# Design review: a minibinder for an Acaryochloris glutathione S-transferase domain protein

The target is a putative glutathione S-transferase C-terminal domain protein from Acaryochloris.

Target sequence: MISFYYAKPSLFSRPVWITLLEKDLKFEPIYVNMGGDQFTPEFRALNPFCRIPVLVDNGLTITESQAILDYLDLQYPQPKLLPPSAQAVAKVRQVQMIAVNELVPAIGECLMKKPDQQTYAKHRAVTVLNMFEGLLEAPYFGGDGLSLADIVTGSLVPVLGDLGFTLDQQPKLQRWLQVLMARPAWQQTQLSAPEKDRFMRSIRALAKLWQKRRRQRADALLVPKKNTPPTIS

Starting binder sequence: PSEEEKRRLKAEKRRLILKMFGVLEDLVEQSDEDPDADPVIKMIVDLFFKLVDAEATEENIRKAREKFDEIDRLRQAIQRKVEGRR

This is the structural model for those sequences.
């Protein structure tokens, strides 16, 4: 029995959701209202960092979207979402990690900052798109078949479209994205226009909560030491 | 406290947290400046995490609700002043 803790607008939930669908797995979707459910003691028992997605499979709790994706591909290998050669796997992982480490922060800044404060984030996103264009040498990043790189990047690149980016300078990515968007897993996980509007109103408030929580953790690490938790005055 | 009472208090805490988040959404959407500089936004975020981190007891929920109502009245008073200037 797979339980999937998610919210539809979550950038990290969607790749796991697509993977569950592409593998035709039965699962119980458990909605997490990102306006506070992630902070409850019950949810913190699953993930003390208060983040989604979380996967529970037969009592095994797995956090971190990239770890969940690897677990799903190893435990449920039909279809396999990693290519067979080390070289092809290295490309898939490179694309996955660039998406997580470079594209997600750029999207986050574009979502949360005013347009005149987005110059660096926009350059970063375009740099990633150009690199992916060069790395896409087959129908998919892993070769002839869908891979975890395609699922991770194919969940994120549509968000850039919603932010006003185009793929006019990345024609291979443009064709690749059209193919992915036609798959049932992408269609079933796509936000509607009202859902996108709701998400845009929520994300900046969520950023405030995340900034506060991050500062609390950083302050606790910088305080010369004791077992006394920091207080908020 | 019974398990039923604990569930009720957790549900009340959850409802208040979600209501605070809704006010935070409105404040951030309406902000013309850096939201980090808005003292009402800071007050809501600080209260939000005080409640999140607090045990779901009658006293903690009551205190948080009273403080939230005070902040919300301040927000509405500021909003009426802005609308009156139009």
């Amino acid at each position: 029995m797979i339980s999937f803790y998610y919210a539809k607008p979550s950038l990290f939930s969607r790749p796991v959701w697509i993977t569950l669908l592409e593998k035709d797995l039965k699962f119980e979707p458990i909605y997490v209202n990102m306006g506070g459910d992630q902070f409850t003691p019950e949810f913190r028992a699953l993930n003390p960092f208060c983040r989604i997605p979380v996967l529970v499979d037969n009592g095994l709790t797995i956090t971190e979207s990239q770890a969940i994706l690897d677990y799903l591909d190893l435990q449920y290998p039909q279809p396999k979402l990693l290519p067979p050669s080390a070289q092809a796997v290295a490309k898939v992982r490179q694309v996955q990690m660039i998406a997580v480490n470079e594209l997600v922060p750029a999207i986050g800044e574009c979502l949360m900052k005013k347009p005149d404060q987005q110059t660096y984030a926009k350059h970063r996103a375009v740099t990633v798109l150009n690199m992916f264009e060069g790395l896409l040498e087959a129908p998919y990043f892993g070769g002839d078949g869908l891979s975890l790189a395609d699922i991770v990047t194919g969940s994120l690149v549509p968000v850039l479209g919603d932010l006003g980016f185009t793929l006019d300078q990345q024609p291979k990515l443009q064709r690749w994205l059209q193919v992915l968007m036609a798959r049932p897993a992408w269609q079933q996980t796509q936000l509607s226009a009202p859902e996108k509007d709701r998400f845009m109103r929520s994300i900046r408030a969520l950023a405030k909560l995340w900034q506060k929580r991050r500062r609390q953790r950083a302050d606790a690490l910088l305080v010369p030491k004791k077992n006394t938790p920091p207080t908020i005055s | 406290p019974s398990e039923e009472e604990k569930r009720r208090l957790k549900a009340e805490k959850r409802r208040l947290i979600l209501k605070m988040f809704g006010v935070l959404e409105d404040l951030v959407e309406q902000s013309d400046e850096d939201p980090d500089a808005d003292p009402v936004i800071k007050m809501i975020v600080d209260l939000f995490f005080k409640l999140v981190d607090a045990e779901a007891t009658e006293e903690n929920i009551r205190k948080a609700r009273e403080k939230f109502d005070e902040i919300d009245r301040l927000r509405q008073a500021i909003q009426r002043k802005v609308e009156g200037r139009r």

All structures here are computational predictions, and every outcome is calculated from the modelled interface rather than measured.

## Charged side chains of helices 1 and 2

Predicted affinity for the target after E25I is sharply reduced from that of the starting design, which is the current lead. Binder Glu25, on helix 1, forms a salt bridge with target Arg198 and lies against target Ser202, to which it also hydrogen bonds. Isoleucine can make neither polar interaction, and the mutant cannot be placed reliably on the target. In the context of this particular sequence, those interactions may help hold helix 1 in position.

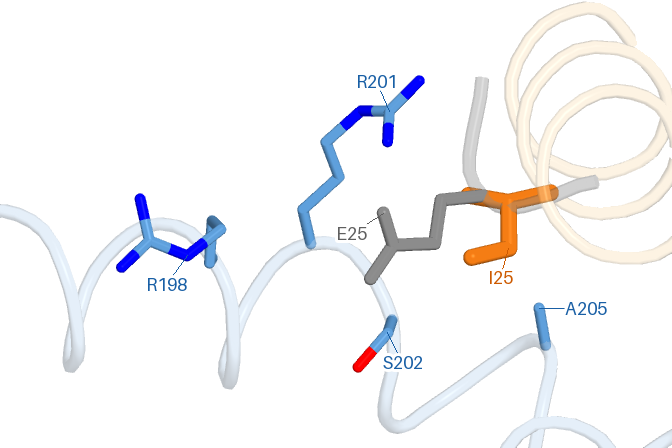
E25I beside target Arg198, Arg201, Ser202 and Ala205, with the old side chain in gray, the new one in orange and target residues in blue. These views use one predicted model apiece and draw its polar contacts as dashes; the text goes by what most predictions agree on, which may be fewer bonds.

Here is what R14Y with D36Q does to this binder: it greatly lowers predicted affinity. In the current lead, binder Arg14 on helix 1 pairs with target Asp37, and binder Asp36 on helix 2 pairs with target Lys208. Both replacements are neutral, and the mutant's binding mode is uncertain. Lost charge pairing is a plausible cause, though the cost cannot be divided between the changes.

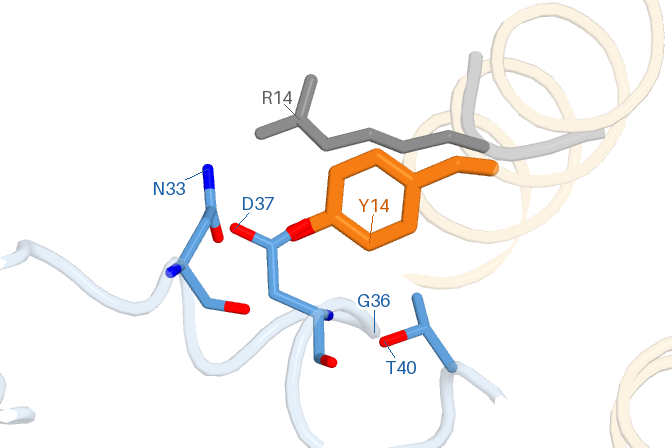
R14Y, overlaid on the current lead's pose, near target Asn33, Gly36, Asp37 and Thr40.

Given K10N and E25Y, the model expects much weaker binding. Both changes take a charge off helix 1, where binder Lys10 pairs with target Glu42 and binder Glu25 with target Arg198. Asparagine is shorter than lysine, and tyrosine brings a bulky ring to a polar spot. Either could be responsible, and the mutant gives no dependable structure from which to judge.

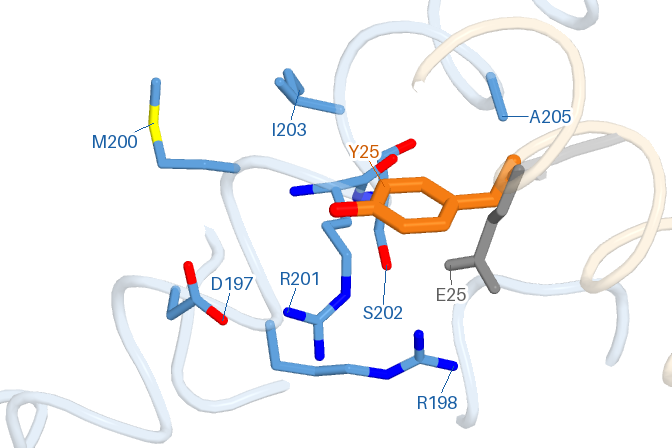
E25Y, superimposed on the current lead's pose, among target residues including Arg198, Arg201 and Ser202.

Computed affinity after K50R falls steeply. Binder Lys50, on helix 2, has no consistent contact with the target, and arginine keeps its positive charge, yet the model no longer settles on a bound arrangement. The contacts do not explain this result.

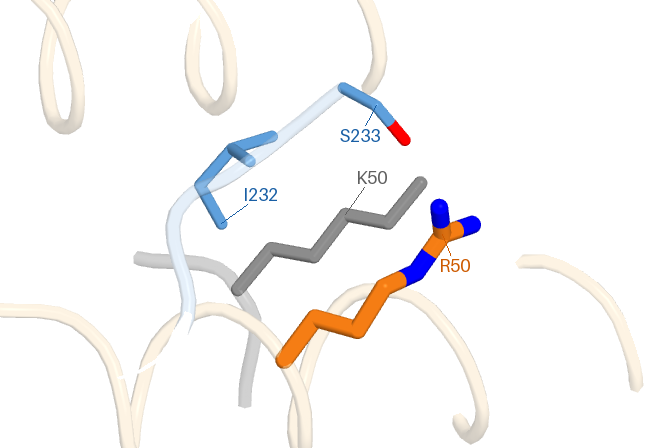
K50R with target Ile232 and Ser233.

## The hydrophobic face and its flanking salt bridges

F21N and V52R together lower this binder's predicted affinity by a wide margin. In the current lead, still the starting design, binder Phe21 on helix 1 nestles among target Gly35, Ser202, Ala205, Leu206 and Leu209, spanning a loop and a helix. Binder Val52, on helix 2, rests against target Phe39. The mutant has no trustworthy placement, probably because a small amide and a long charged side chain are poor partners for these largely nonpolar surfaces.

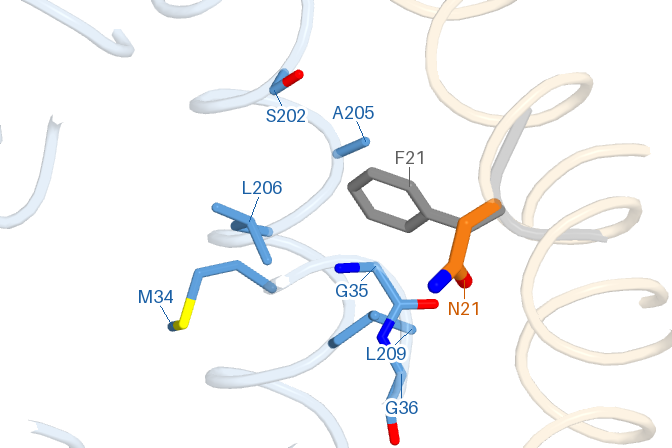
F21N, overlaid on the current lead's pose, with target residues including Gly35, Ala205, Leu206 and Leu209.

With F21M alone, the model expects binding to be greatly diminished. Methionine keeps binder position 21 hydrophobic, but the complex is again poorly defined. This single change suggests that hydrophobicity is not enough: the broad, rigid ring of phenylalanine may fill the space between target Gly35 and Leu209 in a way a flexible chain cannot.

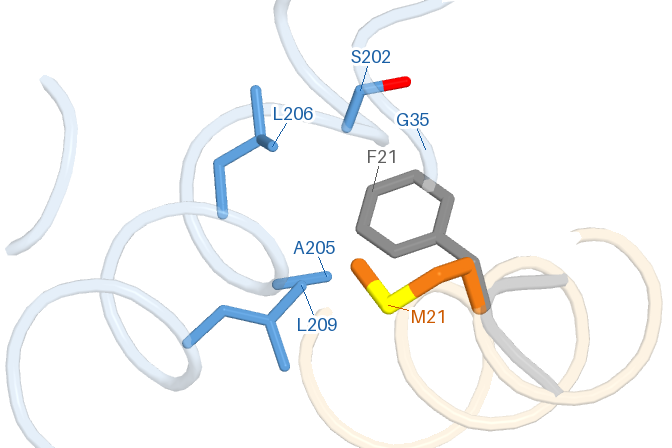
F21M, set onto the current lead's pose, beside target Gly35, Ser202, Ala205, Leu206 and Leu209.

Modelled affinity after F21Y and V28I is far lower. Tyrosine keeps the ring of binder Phe21 and adds a hydroxyl, while isoleucine enlarges binder Val28, which leans on target Arg204 from helix 1. Modest as these changes are, the mutant's position on the target is unresolved. Burying the hydroxyl may be costly, or the larger residue 28 may crowd its neighbor; neither change is tested alone.

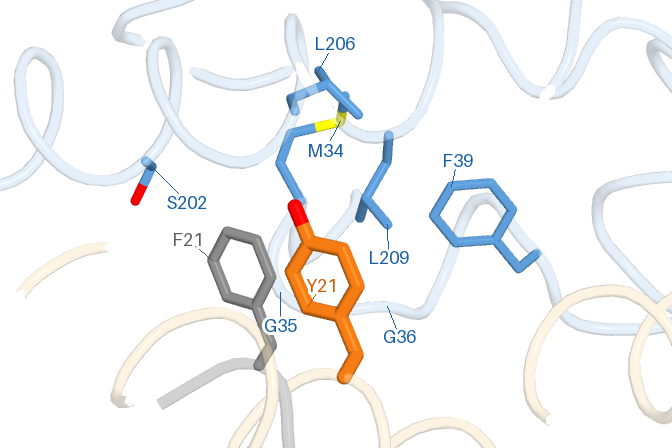
F21Y among target residues including Met34, Gly35, Phe39, Leu206 and Leu209.

Here is the effect of R14K with V52M: a large drop in predicted affinity. Lysine keeps the charge that binder Arg14 offers target Asp37, but has less reach and lacks the flat guanidinium group that suits a carboxylate. Methionine puts a longer, more flexible chain where binder Val52 meets target Phe39. Shape may matter at either site, but the new contacts cannot be established.

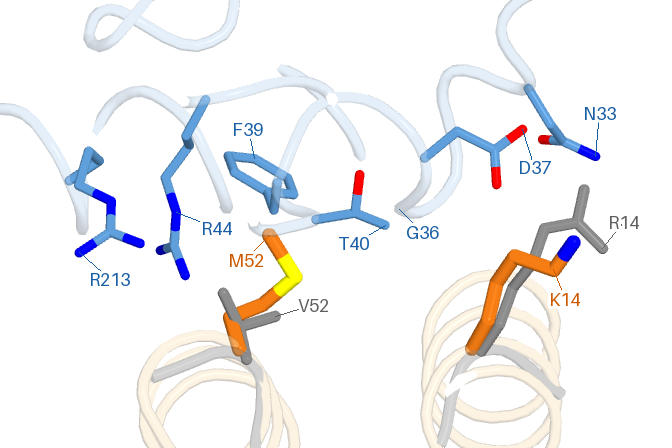
R14K and V52M, overlaid on the current lead's pose, with target residues including Asp37, Phe39 and Arg44.

Given D53Y, the model expects diminished binding, a clear loss though not a drastic one. Binder Asp53, at the end of helix 2, forms salt bridges with target Arg44 and Arg213. Tyrosine offers these arginines no negative charge, which probably contributes to the loss, although where the mutant sits remains in doubt.

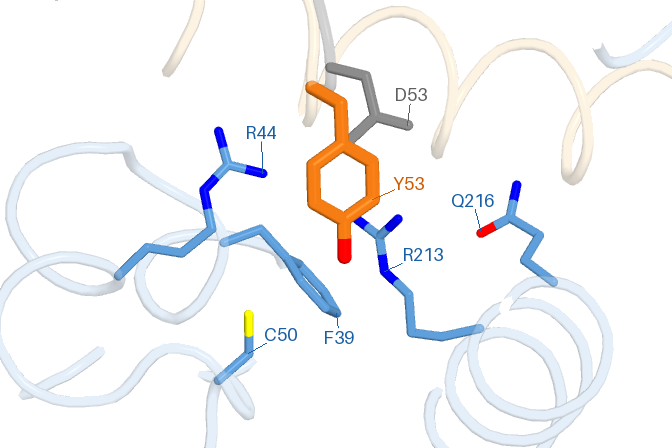
D53Y, superimposed on the current lead's pose, near target Phe39, Arg44, Arg213 and Gln216.

Predicted affinity after F21L and F49M is heavily reduced. Binder Phe49, on helix 2, lies against target Phe39, Leu209, Lys212 and Arg213, sharing the leucine with binder Phe21. The mutant trades both rings for smaller nonaromatic side chains and finds no convincing fit. That is consistent with a need for aromatic bulk around target Leu209, but it does not isolate the role of binder Phe49.

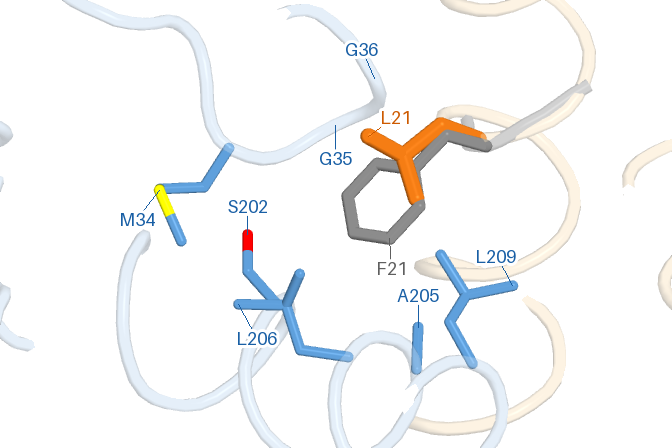
F21L, set onto the current lead's pose, with target residues including Gly35, Ser202, Leu206 and Leu209.

## The periphery and the helix 1 contacts

Here is what K50L with E70A does to this binder: it greatly raises predicted affinity. Neither binder Lys50 on helix 2 nor binder Glu70 on helix 3 touches the target consistently, and nor do their replacements, so direct contacts do not account for the gain. Leucine and alanine both favor helices and might steady the binder's own fold, but this is conjecture, and neither can be credited alone. The mutant becomes the current lead, and both changes carry forward.

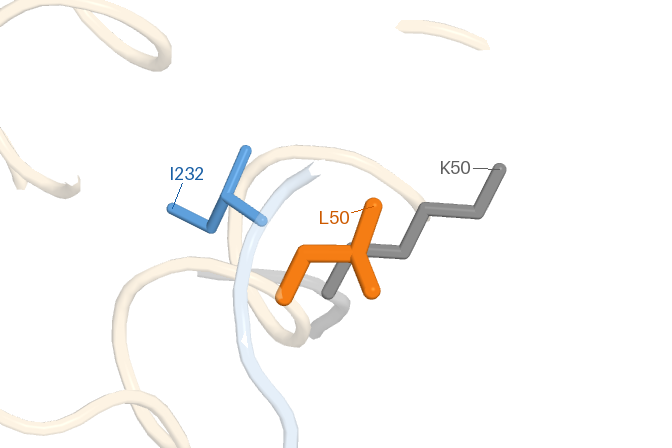
K50L with target Ile232.

Given E25I on top of those changes, the model expects much stronger binding. Binder residue 25 gives up its salt bridge to target Arg198 and its hydrogen bond to target Ser202, and the isoleucine instead sits against target Arg201 and Ser202. Elsewhere, binder Asp32 gains a salt bridge with target Arg204, and binder Ile41 takes over from binder Pro35 and Asp36 at target Lys208. Binder Asp53 loses its pairing with target Arg213.

The same change is strongly unfavorable in the starting design, so its value depends on K50L, E70A or both. Perhaps nonpolar packing along the stem of target Arg201 pays off only when the rest of the binder is well seated. E25I is kept, and this triple mutant is now the current lead.

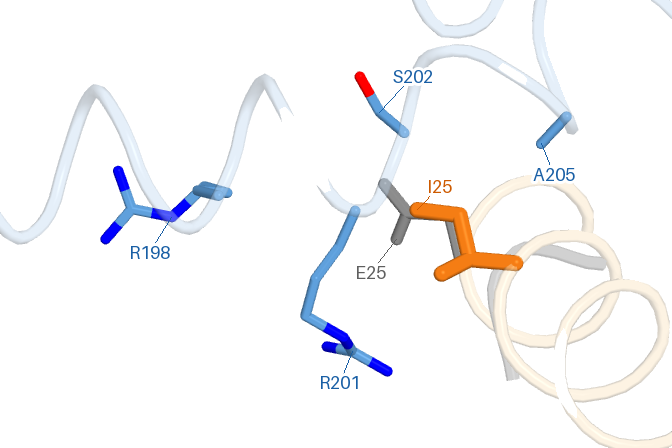
E25I with target Arg198, Arg201, Ser202 and Ala205.

Computed affinity after R14V is greatly reduced. The salt bridge from binder Arg14 to target Asp37 disappears, and the short valine only grazes target Thr40. Other contacts go too: binder Leu18 with target Asn33, binder Phe48 with target Gly35, and the salt bridge between binder Asp26 and target Arg201. The long, positive side chain appears to anchor this end of helix 1, in keeping with the losses in the double mutants carrying R14Y and R14K.

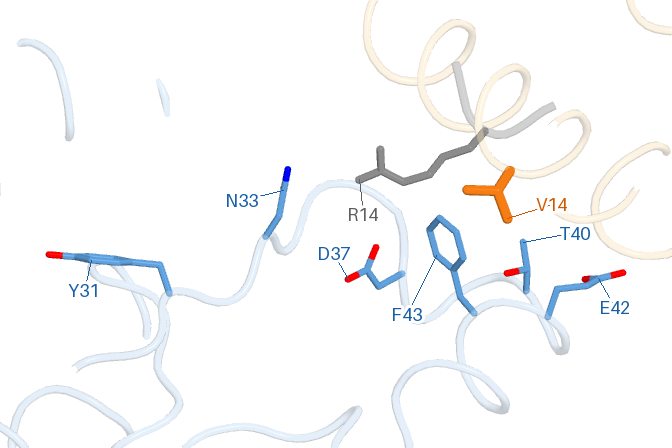
R14V among target residues including Asn33, Asp37, Thr40 and Glu42.

## Helix 2 opposite target Phe39 and Arg44

D53N lowers this binder's predicted affinity sharply. Asparagine is close in size to binder Asp53, but makes only a hydrogen bond to target Arg44 in place of the salt bridge. The binder also shifts: its Ile25 and Val28 reach target Ala205 and its Asp32 pairs with target Lys208, while its Phe21 loses touch with target Ser202, Ala205 and Leu209. The negative charge seems to help maintain the alignment that keeps this ring seated.

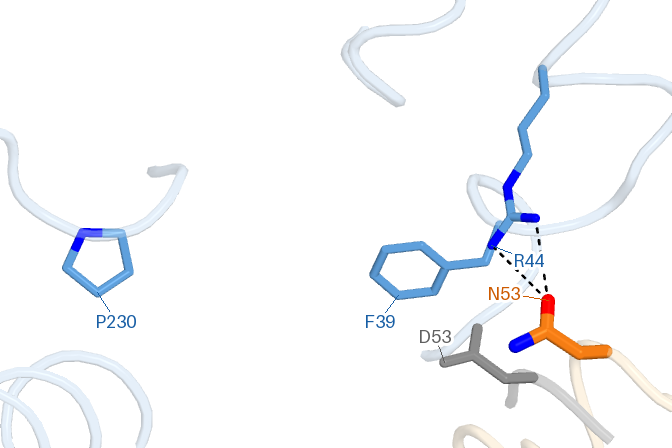
D53N with target Phe39, Arg44 and Pro230.

With F48L, the model expects far weaker binding. In the current lead, binder Phe48 on helix 2 covers target Gly35, Gly36, Phe39 and Leu209; with leucine, no reliable complex emerges. Glycines leave backbone exposed for a flat ring to lie on, and a smaller, branched side chain probably cannot cover it while also reaching the hydrophobic residues nearby.

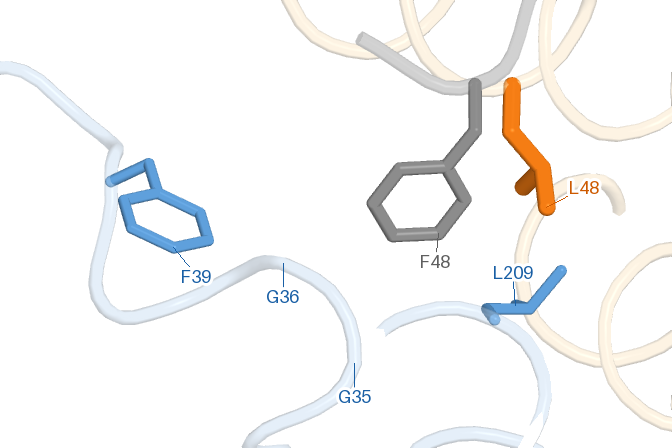
F48L beside target Gly35, Gly36, Phe39 and Leu209.

Modelled affinity after D53L and K63E is much reduced. Binder Asp53 pairs with target Arg44, while binder Lys63, on helix 3, lies against target Ile232 and hydrogen bonds to its backbone. Neither replacement holds a lasting contact. The binder moves, bringing its Ile25 and Val28 onto target Ala205 and its Ser31 into a hydrogen bond with target Lys212, while its Phe21 leaves target Ser202, Ala205 and Leu209. The resemblance to D53N points toward the lost aspartate, though K63E may add a cost of its own.

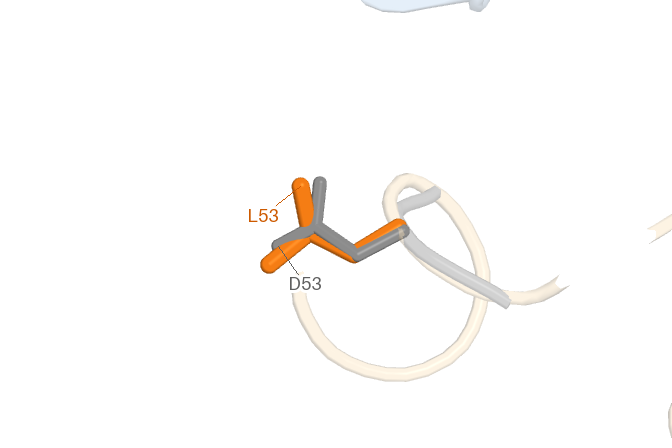
D53L, with the earlier binder overlaid on the mutant's pose and no target residue near enough to be drawn.

## The interface as a whole

The best design overall is the triple mutant carrying E25I, K50L and E70A, which is predicted to bind far better than the starting design.

Final binder sequence: PSEEEKRRLKAEKRRLILKMFGVLIDLVEQSDEDPDADPVIKMIVDLFFLLVDAEATEENIRKAREKFDAIDRLRQAIQRKVEGRR

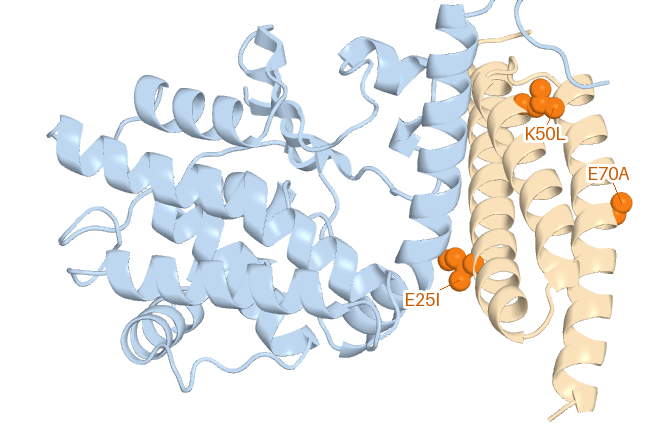
The final complex, with the target in pale blue, the binder in pale orange and the side chains changed by E25I, K50L and E70A as orange spheres.

The predictions favor an aromatic center, with binder Phe21, Phe48 and Phe49 gathered around target Leu209 and extending to target Gly35, Gly36 and Phe39. Single changes support phenylalanine at binder positions 21 and 48, while the case for position 49 rests on its contacts and a double mutant. Binder Leu18, Leu24, Val28, Ile41, Val45 and Val52 supply the surrounding nonpolar packing.

Around that center, the predictions favor complementary charges, most clearly binder Arg14 for target Asp37 and binder Asp53 for target Arg44. Binder Asp26, Glu29, Asp32 and Asp46 meet the target's basic helix at Arg201, Arg204 and Lys212, and binder Lys63 and Lys67 reach the backbone of target Ile232 and Ser233, although none of these is tested alone. At binder position 25, isoleucine is favored in the company of Leu50 and Ala70, a pair that matters despite making no steady contact with the target.

The changes to avoid, on these predictions, are replacing the central phenylalanines, even with other hydrophobic residues, removing the charge at binder position 14 or 53, placing arginine at binder position 50, and introducing E25I without the K50L and E70A background.